Client: What surface does this minibinder cover on its target, a bacterial DUF4625 domain-containing protein?

The target sequence is: MKTFKYLAIIVVTLMVTATSCSDDDDTHAFHLEKGIVLTAEVPEEFVHGNRYIITGTVALPNSCYFYYDQYEYLYDGTSRLIYPIVHVDDDVACADVFKEATFSIPVEALQKETYTFKFYQGEDAEGEAQFLILEVPVVE

The starting binder, 68 residues long, is: PEEALMAMTKEELIDNIGELLFQMSLTIAKYASGKVPKEARIRIMARQRELLIKLVTRLIELIEEDDQ

Co-folded model of the target and the binder:
């Protein structure tokens, strides 16, 4: 009998049952927010077609804020809007402990025009989004 | 914005679709790890789906115009 094939089936079955039992029980209310970018670093230039890592930091203003390596990477012509996504616990007491989390965004540079990266930095008093803006020229 | 989308050339649309597909592959790899909260997974994937539909729909329209 082909025991190797039965081992593969058993492992897949166990993985499926394990995932169905793990994260569906949410006893705490929470919501998602766009994280405020504190710093960002981009390469001096992209070589067209190459891959790069864009890095930076996002604010965690109190103990109710968490970053799980999720971001929105949005397209607006030659601009890219970057919103790290933070998880914020609701209806609990939050300690006034400020922290930062690092974000890392792999990018494949397929656009030939200069990139304009806009990193979300919150909203002003009128509710207008503010951005840290960095440009990266593209060479062939 | 919709104005930027309508102004894009076929080449620009193809480039943007390629970049989006790369970002979607990274999103899938992160979710396969099982560490990402459910709400964040849904939000990011839904946004990527909406963007992909817009870009591909526009590219198809331009291809159809060229066949005229």
């Amino acid at each position: 009998m082909k025991t190797f094939k039965y081992l593969a089936i058993i492992v897949v079955t166990l993985m499926v049952t394990a995932t169905s039992c793990s994260d569906d029980d949410d006893t705490h209310a929470f919501h998602l927010e766009k994280g405020i970018v504190l710093t960002a670093e981009v390469p001096e230039e992209f070589v067209h077609g190459n891959r790069y890592i864009i890095t930076g930091t996002v604010a965690l203003p109190n103990s109710c804020y968490f970053y799980y390596d999720q971001y929105e990477y949005l397209y607006d012509g030659t601009s890219r809007l970057i919103y790290p996504i933070v998880h914020v616990d609701d209806d609990v007491a939050c300690a006034d402990v400020f922290k930062e989390a690092t974000f890392s965004i792999p990018v494949e540079a397929l656009q030939k025009e200069t990139y304009t990266f806009k990193f979300y930095q919150g909203e002003d008093a009128e509710g207008e989004a503010q951005f840290l803006i960095l440009e990266v020229p593209v060479v062939e | 914005p919709e104005e930027a989308l309508m102004a894009m050339t076929k080449e620009e649309l193809i480039d943007n679709i390629g970049e989006l597909l790369f970002q979607m592959s990274l999103t899938i790899a992160k979710y396969a790890s099982g560490k990402v909260p459910k709400e964040a997974r849904i939000r990011i994937m839904a946004r990527q789906r909406e963007l992909l539909i817009k870009l591909v729909t526009r590219l198809i329209e331009l291809i159809e115009e060229d066949d005229q």

Consultant: It covers several strands and their neighboring loops, where tyrosines and aliphatic side chains lie among charged groups. The binder meets them mainly with its second and third helices and the connecting loop. All structures and changes in binding here are a model's predictions, with nothing measured at the bench.

Client: Each candidate is compared with the best design so far, initially the starting one. What does E19F, in the second helix, do?

Consultant: It ranks far lower. Binder E19 forms a salt bridge with target R80 and hydrogen bonds to Y115 and the backbone of L110 and Q111, while resting against Y75, L110 and Y115. Phenylalanine cannot supply those polar links, which probably explains the drop. The model cannot place this candidate reliably, so its contacts are unknown.

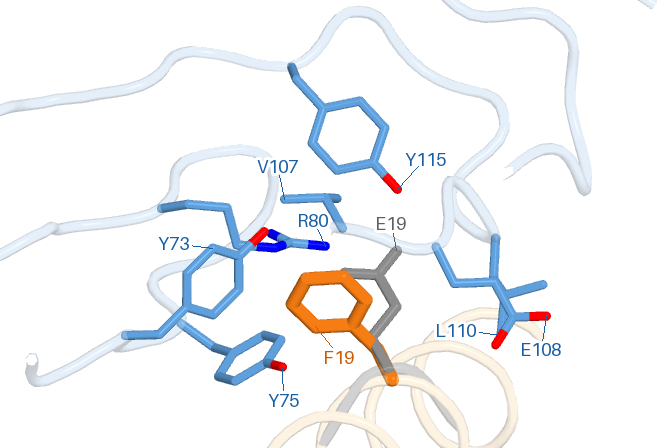
E19F laid onto the earlier pose, with the old side chain gray, the new one orange, and target residues including Y75, R80 and Y115 blue. These views use one predicted model apiece and draw its polar contacts as dashes; the text follows the consensus of the predictions, so the two can differ.

Client: And F22V, a turn further along?

Consultant: By the model, that candidate is much less likely to bind. The binder's F22 ring lies across target R51, P106, V107 and E108. No dependable arrangement emerges with valine, which is presumably too short to span that patch.

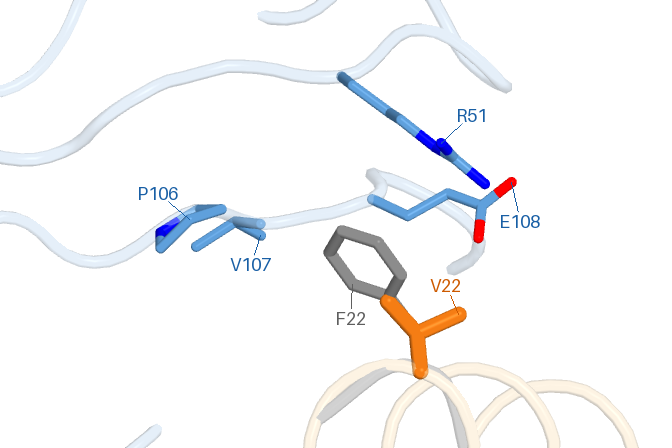
F22V superimposed on the earlier pose, beside target R51, P106, V107 and E108.

Client: What about E19R?

Consultant: It ranks lower, with no trustworthy position on the target. Arginine can form hydrogen bonds, but it would bring a positive charge to where glutamate pairs with target R80. Being polar is apparently not enough here.

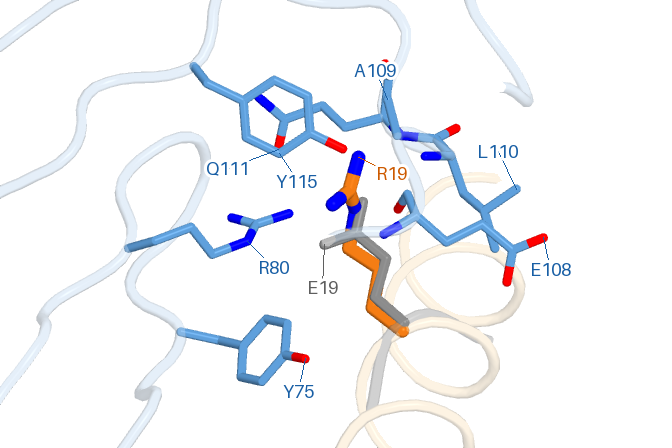
E19R laid onto the earlier pose, with target R80, L110, Q111 and Y115.

Client: How does I44R, in the third helix, fare?

Consultant: Predicted binding becomes less likely. Binder I44 rests against target E72, so an arginine might seem to offer a salt bridge, yet the model settles on no convincing complex. The spot may suit a compact nonpolar side chain better than a long charged one.

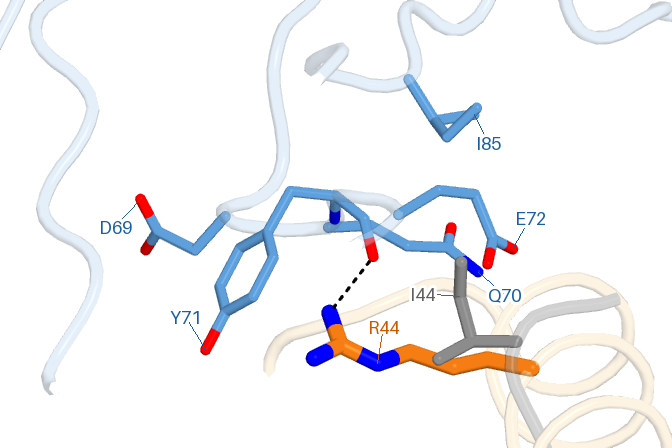
I44R beside target Q70, Y71, E72 and I85.

Client: What happens with F22P?

Consultant: This replacement ranks lower, and the binder's placement is uncertain. Like valine, proline lacks the broad ring that covers target R51 and P106 through E108. It can also disturb a helix, but valine's drop is larger, so the missing ring is the simpler shared explanation.

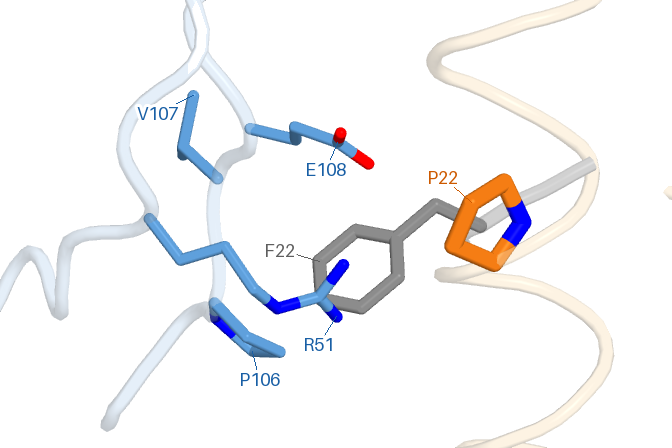
F22P with target R51, P106, V107 and E108.

Client: And E39R, early in the third helix?

Consultant: The ranking is about level, and the replacement is not kept. Binder E39 touches target F30 and L32, whereas arginine touches F30 and hydrogen bonds to its backbone. Elsewhere, binder P1, A40 and I44 lose their respective contacts with target D76, Q70 and E72. Gains and losses may cancel.

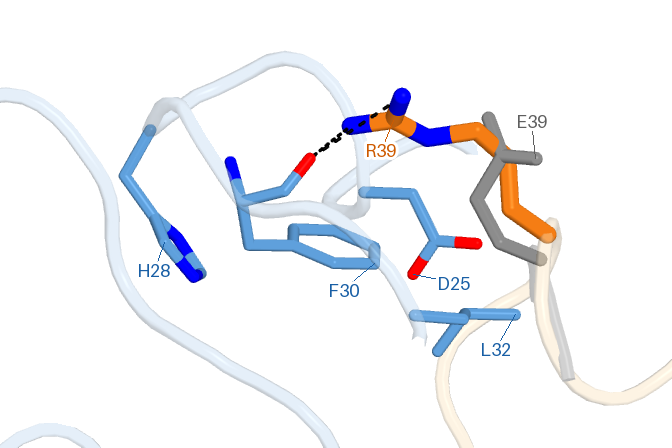
E39R near target D25, H28, F30 and L32.

Client: Back in the second helix, what does K30Y do?

Consultant: The model rates it less likely to bind. Binder K30 donates a hydrogen bond to the backbone of target D69. A rigid tyrosine may be unable to reach it as flexible lysine does, though the predicted complex is too uncertain to tell.

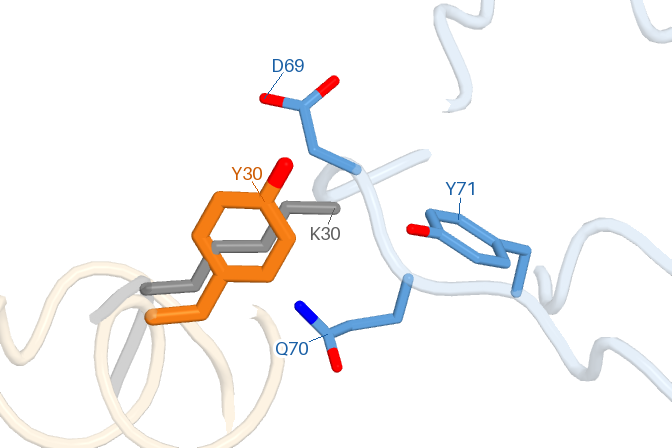
K30Y alongside target D69, Q70 and Y71.

Client: How about N16W, earlier in that helix?

Consultant: It ranks about the same, so N16 stays. Asparagine lies against target Y75; tryptophan keeps that contact and also reaches G77, while binder A40 loses touch with target Q70. There seems to be room for bulk, but little reward for it.

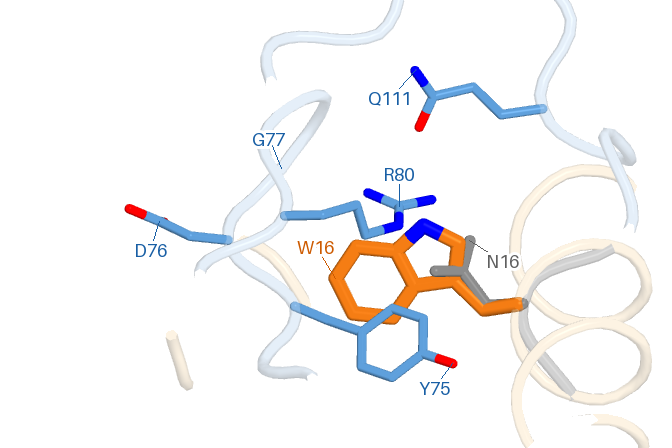
N16W with the old binder laid onto the new pose, near target Y75, G77 and R80.

Client: And tryptophan a turn away, E19W?

Consultant: That falls far down the ranking and yields no reliable complex. As with phenylalanine, a large ring cannot reproduce glutamate's links to target R80, Y115 and the nearby loop backbone, and it may crowd the site too.

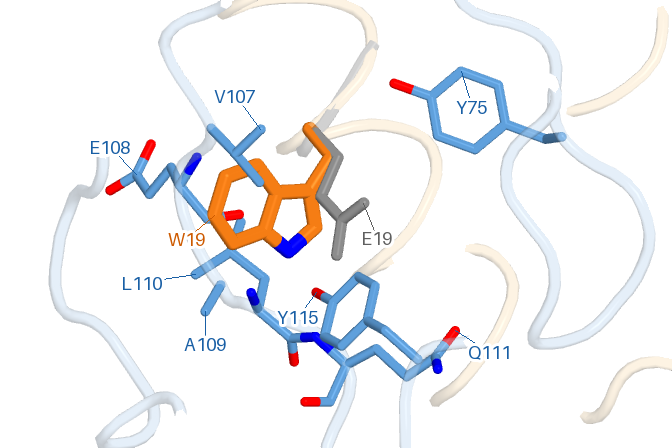
E19W superimposed on the earlier pose, among target Y75, L110, Q111 and Y115.

Client: What does E19I give?

Consultant: A lower rank, with the binding geometry unresolved. Isoleucine could in principle preserve some packing against target Y75 and L110, but not the salt bridge or side-chain hydrogen bonds. Aromatic, basic and aliphatic replacements all fall behind, suggesting that the carboxylate is what matters.

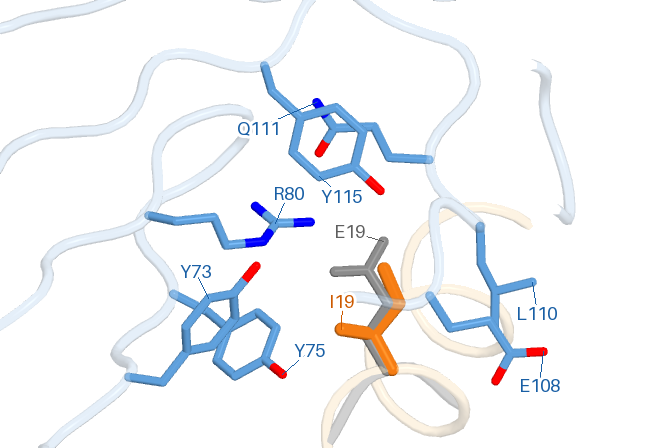
E19I laid onto the earlier pose, with target Y75, R80, L110 and Y115.

Client: How does R43K, in the third helix, compare?

Consultant: It is predicted to be less likely to bind. Binder R43 forms a salt bridge with target E72 and lies against L32 and I85. Lysine keeps the charge, yet gives no dependable pose, so arginine's longer reach or flat guanidinium group probably counts as well.

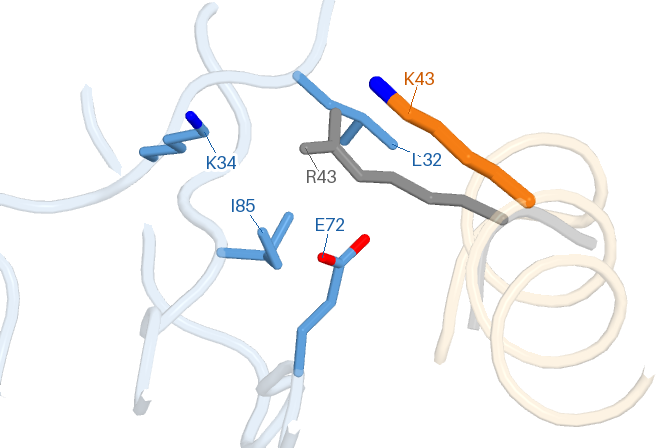
R43K among target L32, K34, E72 and I85.

Client: And L20K, in the second helix?

Consultant: It ranks below the best design so far. Binder L20 presses its side chain against target Y75, and its backbone hydrogen bonds to the same residue. Lysine's contacts cannot be read with confidence, but a charge is plausibly unwelcome where leucine offers the ring a nonpolar surface.

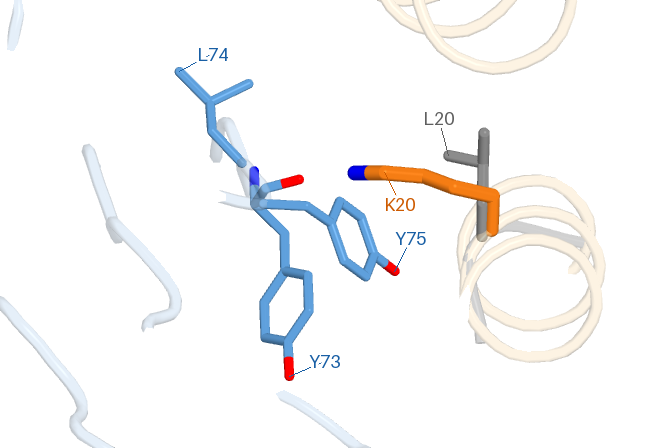
L20K superimposed on the earlier pose, beside target Y73, L74 and Y75.

Client: What about V36A, in the connecting loop?

Consultant: This candidate ranks higher and becomes the best design so far. Alanine touches target Q70, as valine does, while binder P1, N16 and R43 lose their respective packing against target D76, Y75 and L32. These contacts do not explain the gain; perhaps a smaller side chain lets the loop settle more easily.

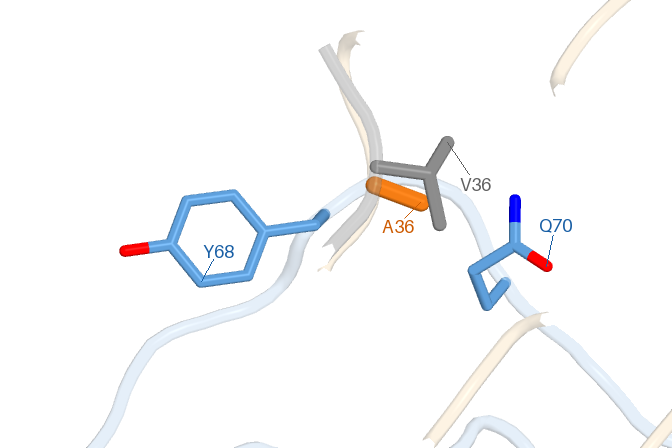
V36A next to target Y68 and Q70.

Client: With A36 in place, what does R41S do in the third helix?

Consultant: By the model, binding becomes far more likely, and the replacement is carried forward. Binder R41 only grazes target Q70, whereas serine hydrogen bonds to it. The backbone of binder P37 also gains a hydrogen bond to target Q70, binder A36 meets target Y68, and binder R49 meets target V16. A small polar side chain may let this end of the helix and its loop fit more closely.

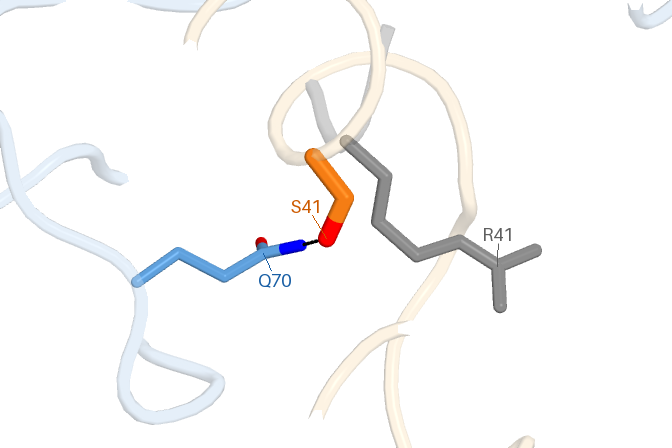
R41S and target Q70, with the old binder laid onto the new pose.

Client: And adding D67Q, near the binder's C terminus?

Consultant: The ranking hardly moves, so D67 remains. Aspartate has no consistent target contact, and glutamine merely brushes target M1. Binder I60 gains a contact with target A8, but these encounters with the target's N-terminal stretch appear to add little.

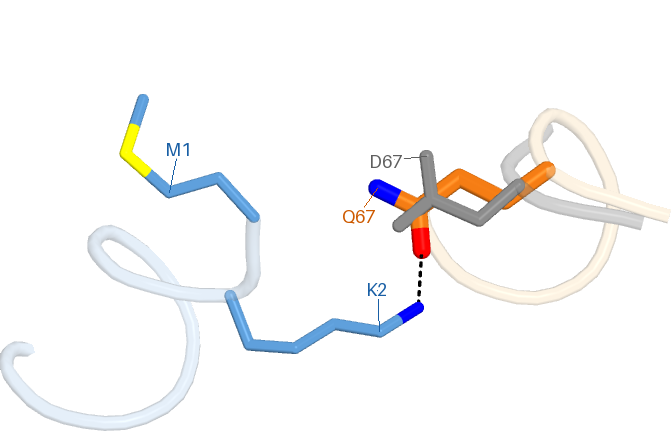
D67Q with target M1 and K2.

Client: How does L51Q, midway along the third helix, fare?

Consultant: It ranks higher and is kept alongside A36 and S41. Binder L51 simply leans on target Y75; glutamine lies against both L74 and Y75 and hydrogen bonds to the Y75 backbone. Binder E11, E12 and N16 pick up packing against target K112, E113 and Y75, respectively, while binder K30, A36 and R49 lose theirs against target D69, Y68 and V16. The likely benefit is an amide that satisfies a strand's backbone without giving up local packing.

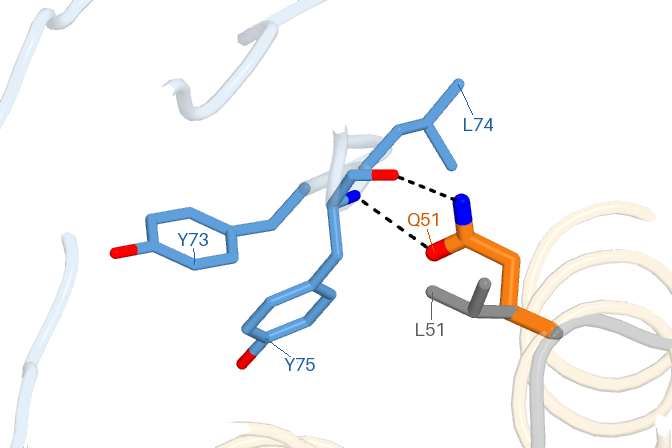
L51Q beside target Y73, L74 and Y75, with the old binder laid onto the new pose.

Client: Which design is best overall?

Consultant: The one combining V36A, R41S and L51Q. It ranks far higher than the start, and its interface is confidently predicted.

Its sequence is: PEEALMAMTKEELIDNIGELLFQMSLTIAKYASGKAPKEASIRIMARQREQLIKLVTRLIELIEEDDQ

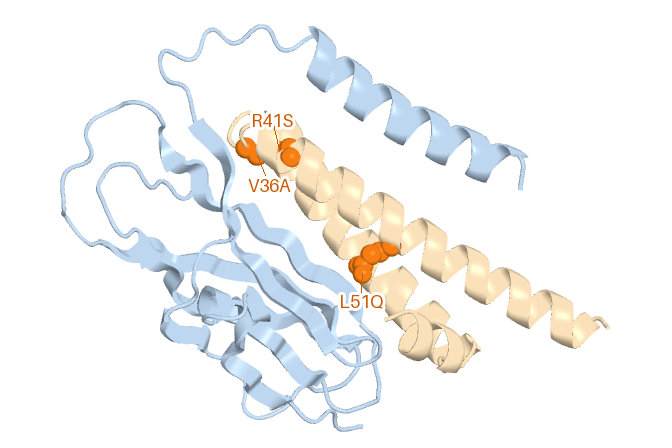
The whole final complex, with the target pale blue, the binder pale orange, and the side chains from V36A, R41S and L51Q as orange spheres.

Client: So what does this target want from a binder?

Consultant: On the binder's second helix, the predictions favor glutamate at 19 for target R80, Y115 and the adjacent loop backbone, nonpolar leucine at 20 for target Y75, and a broad aromatic ring at 22 over target R51 and P106 through E108. Lysine at 30 suits the backbone of target D69.

In the loop and third helix, they favor small residues around target Q70: alanine at 36 and a hydrogen-bonding serine at 41. Beyond these, they prefer arginine at 43 for target E72, nonpolar isoleucine at 44, and glutamine at 51 for the backbone of target Y75.

Binder positions 16, 39 and 67 each tolerate the one replacement tried, without benefit. The predictions argue against removing the carboxylate at 19 or the ring at 22, putting positive charge at 20 or 44, placing tyrosine at 30, and treating lysine as interchangeable with arginine at 43.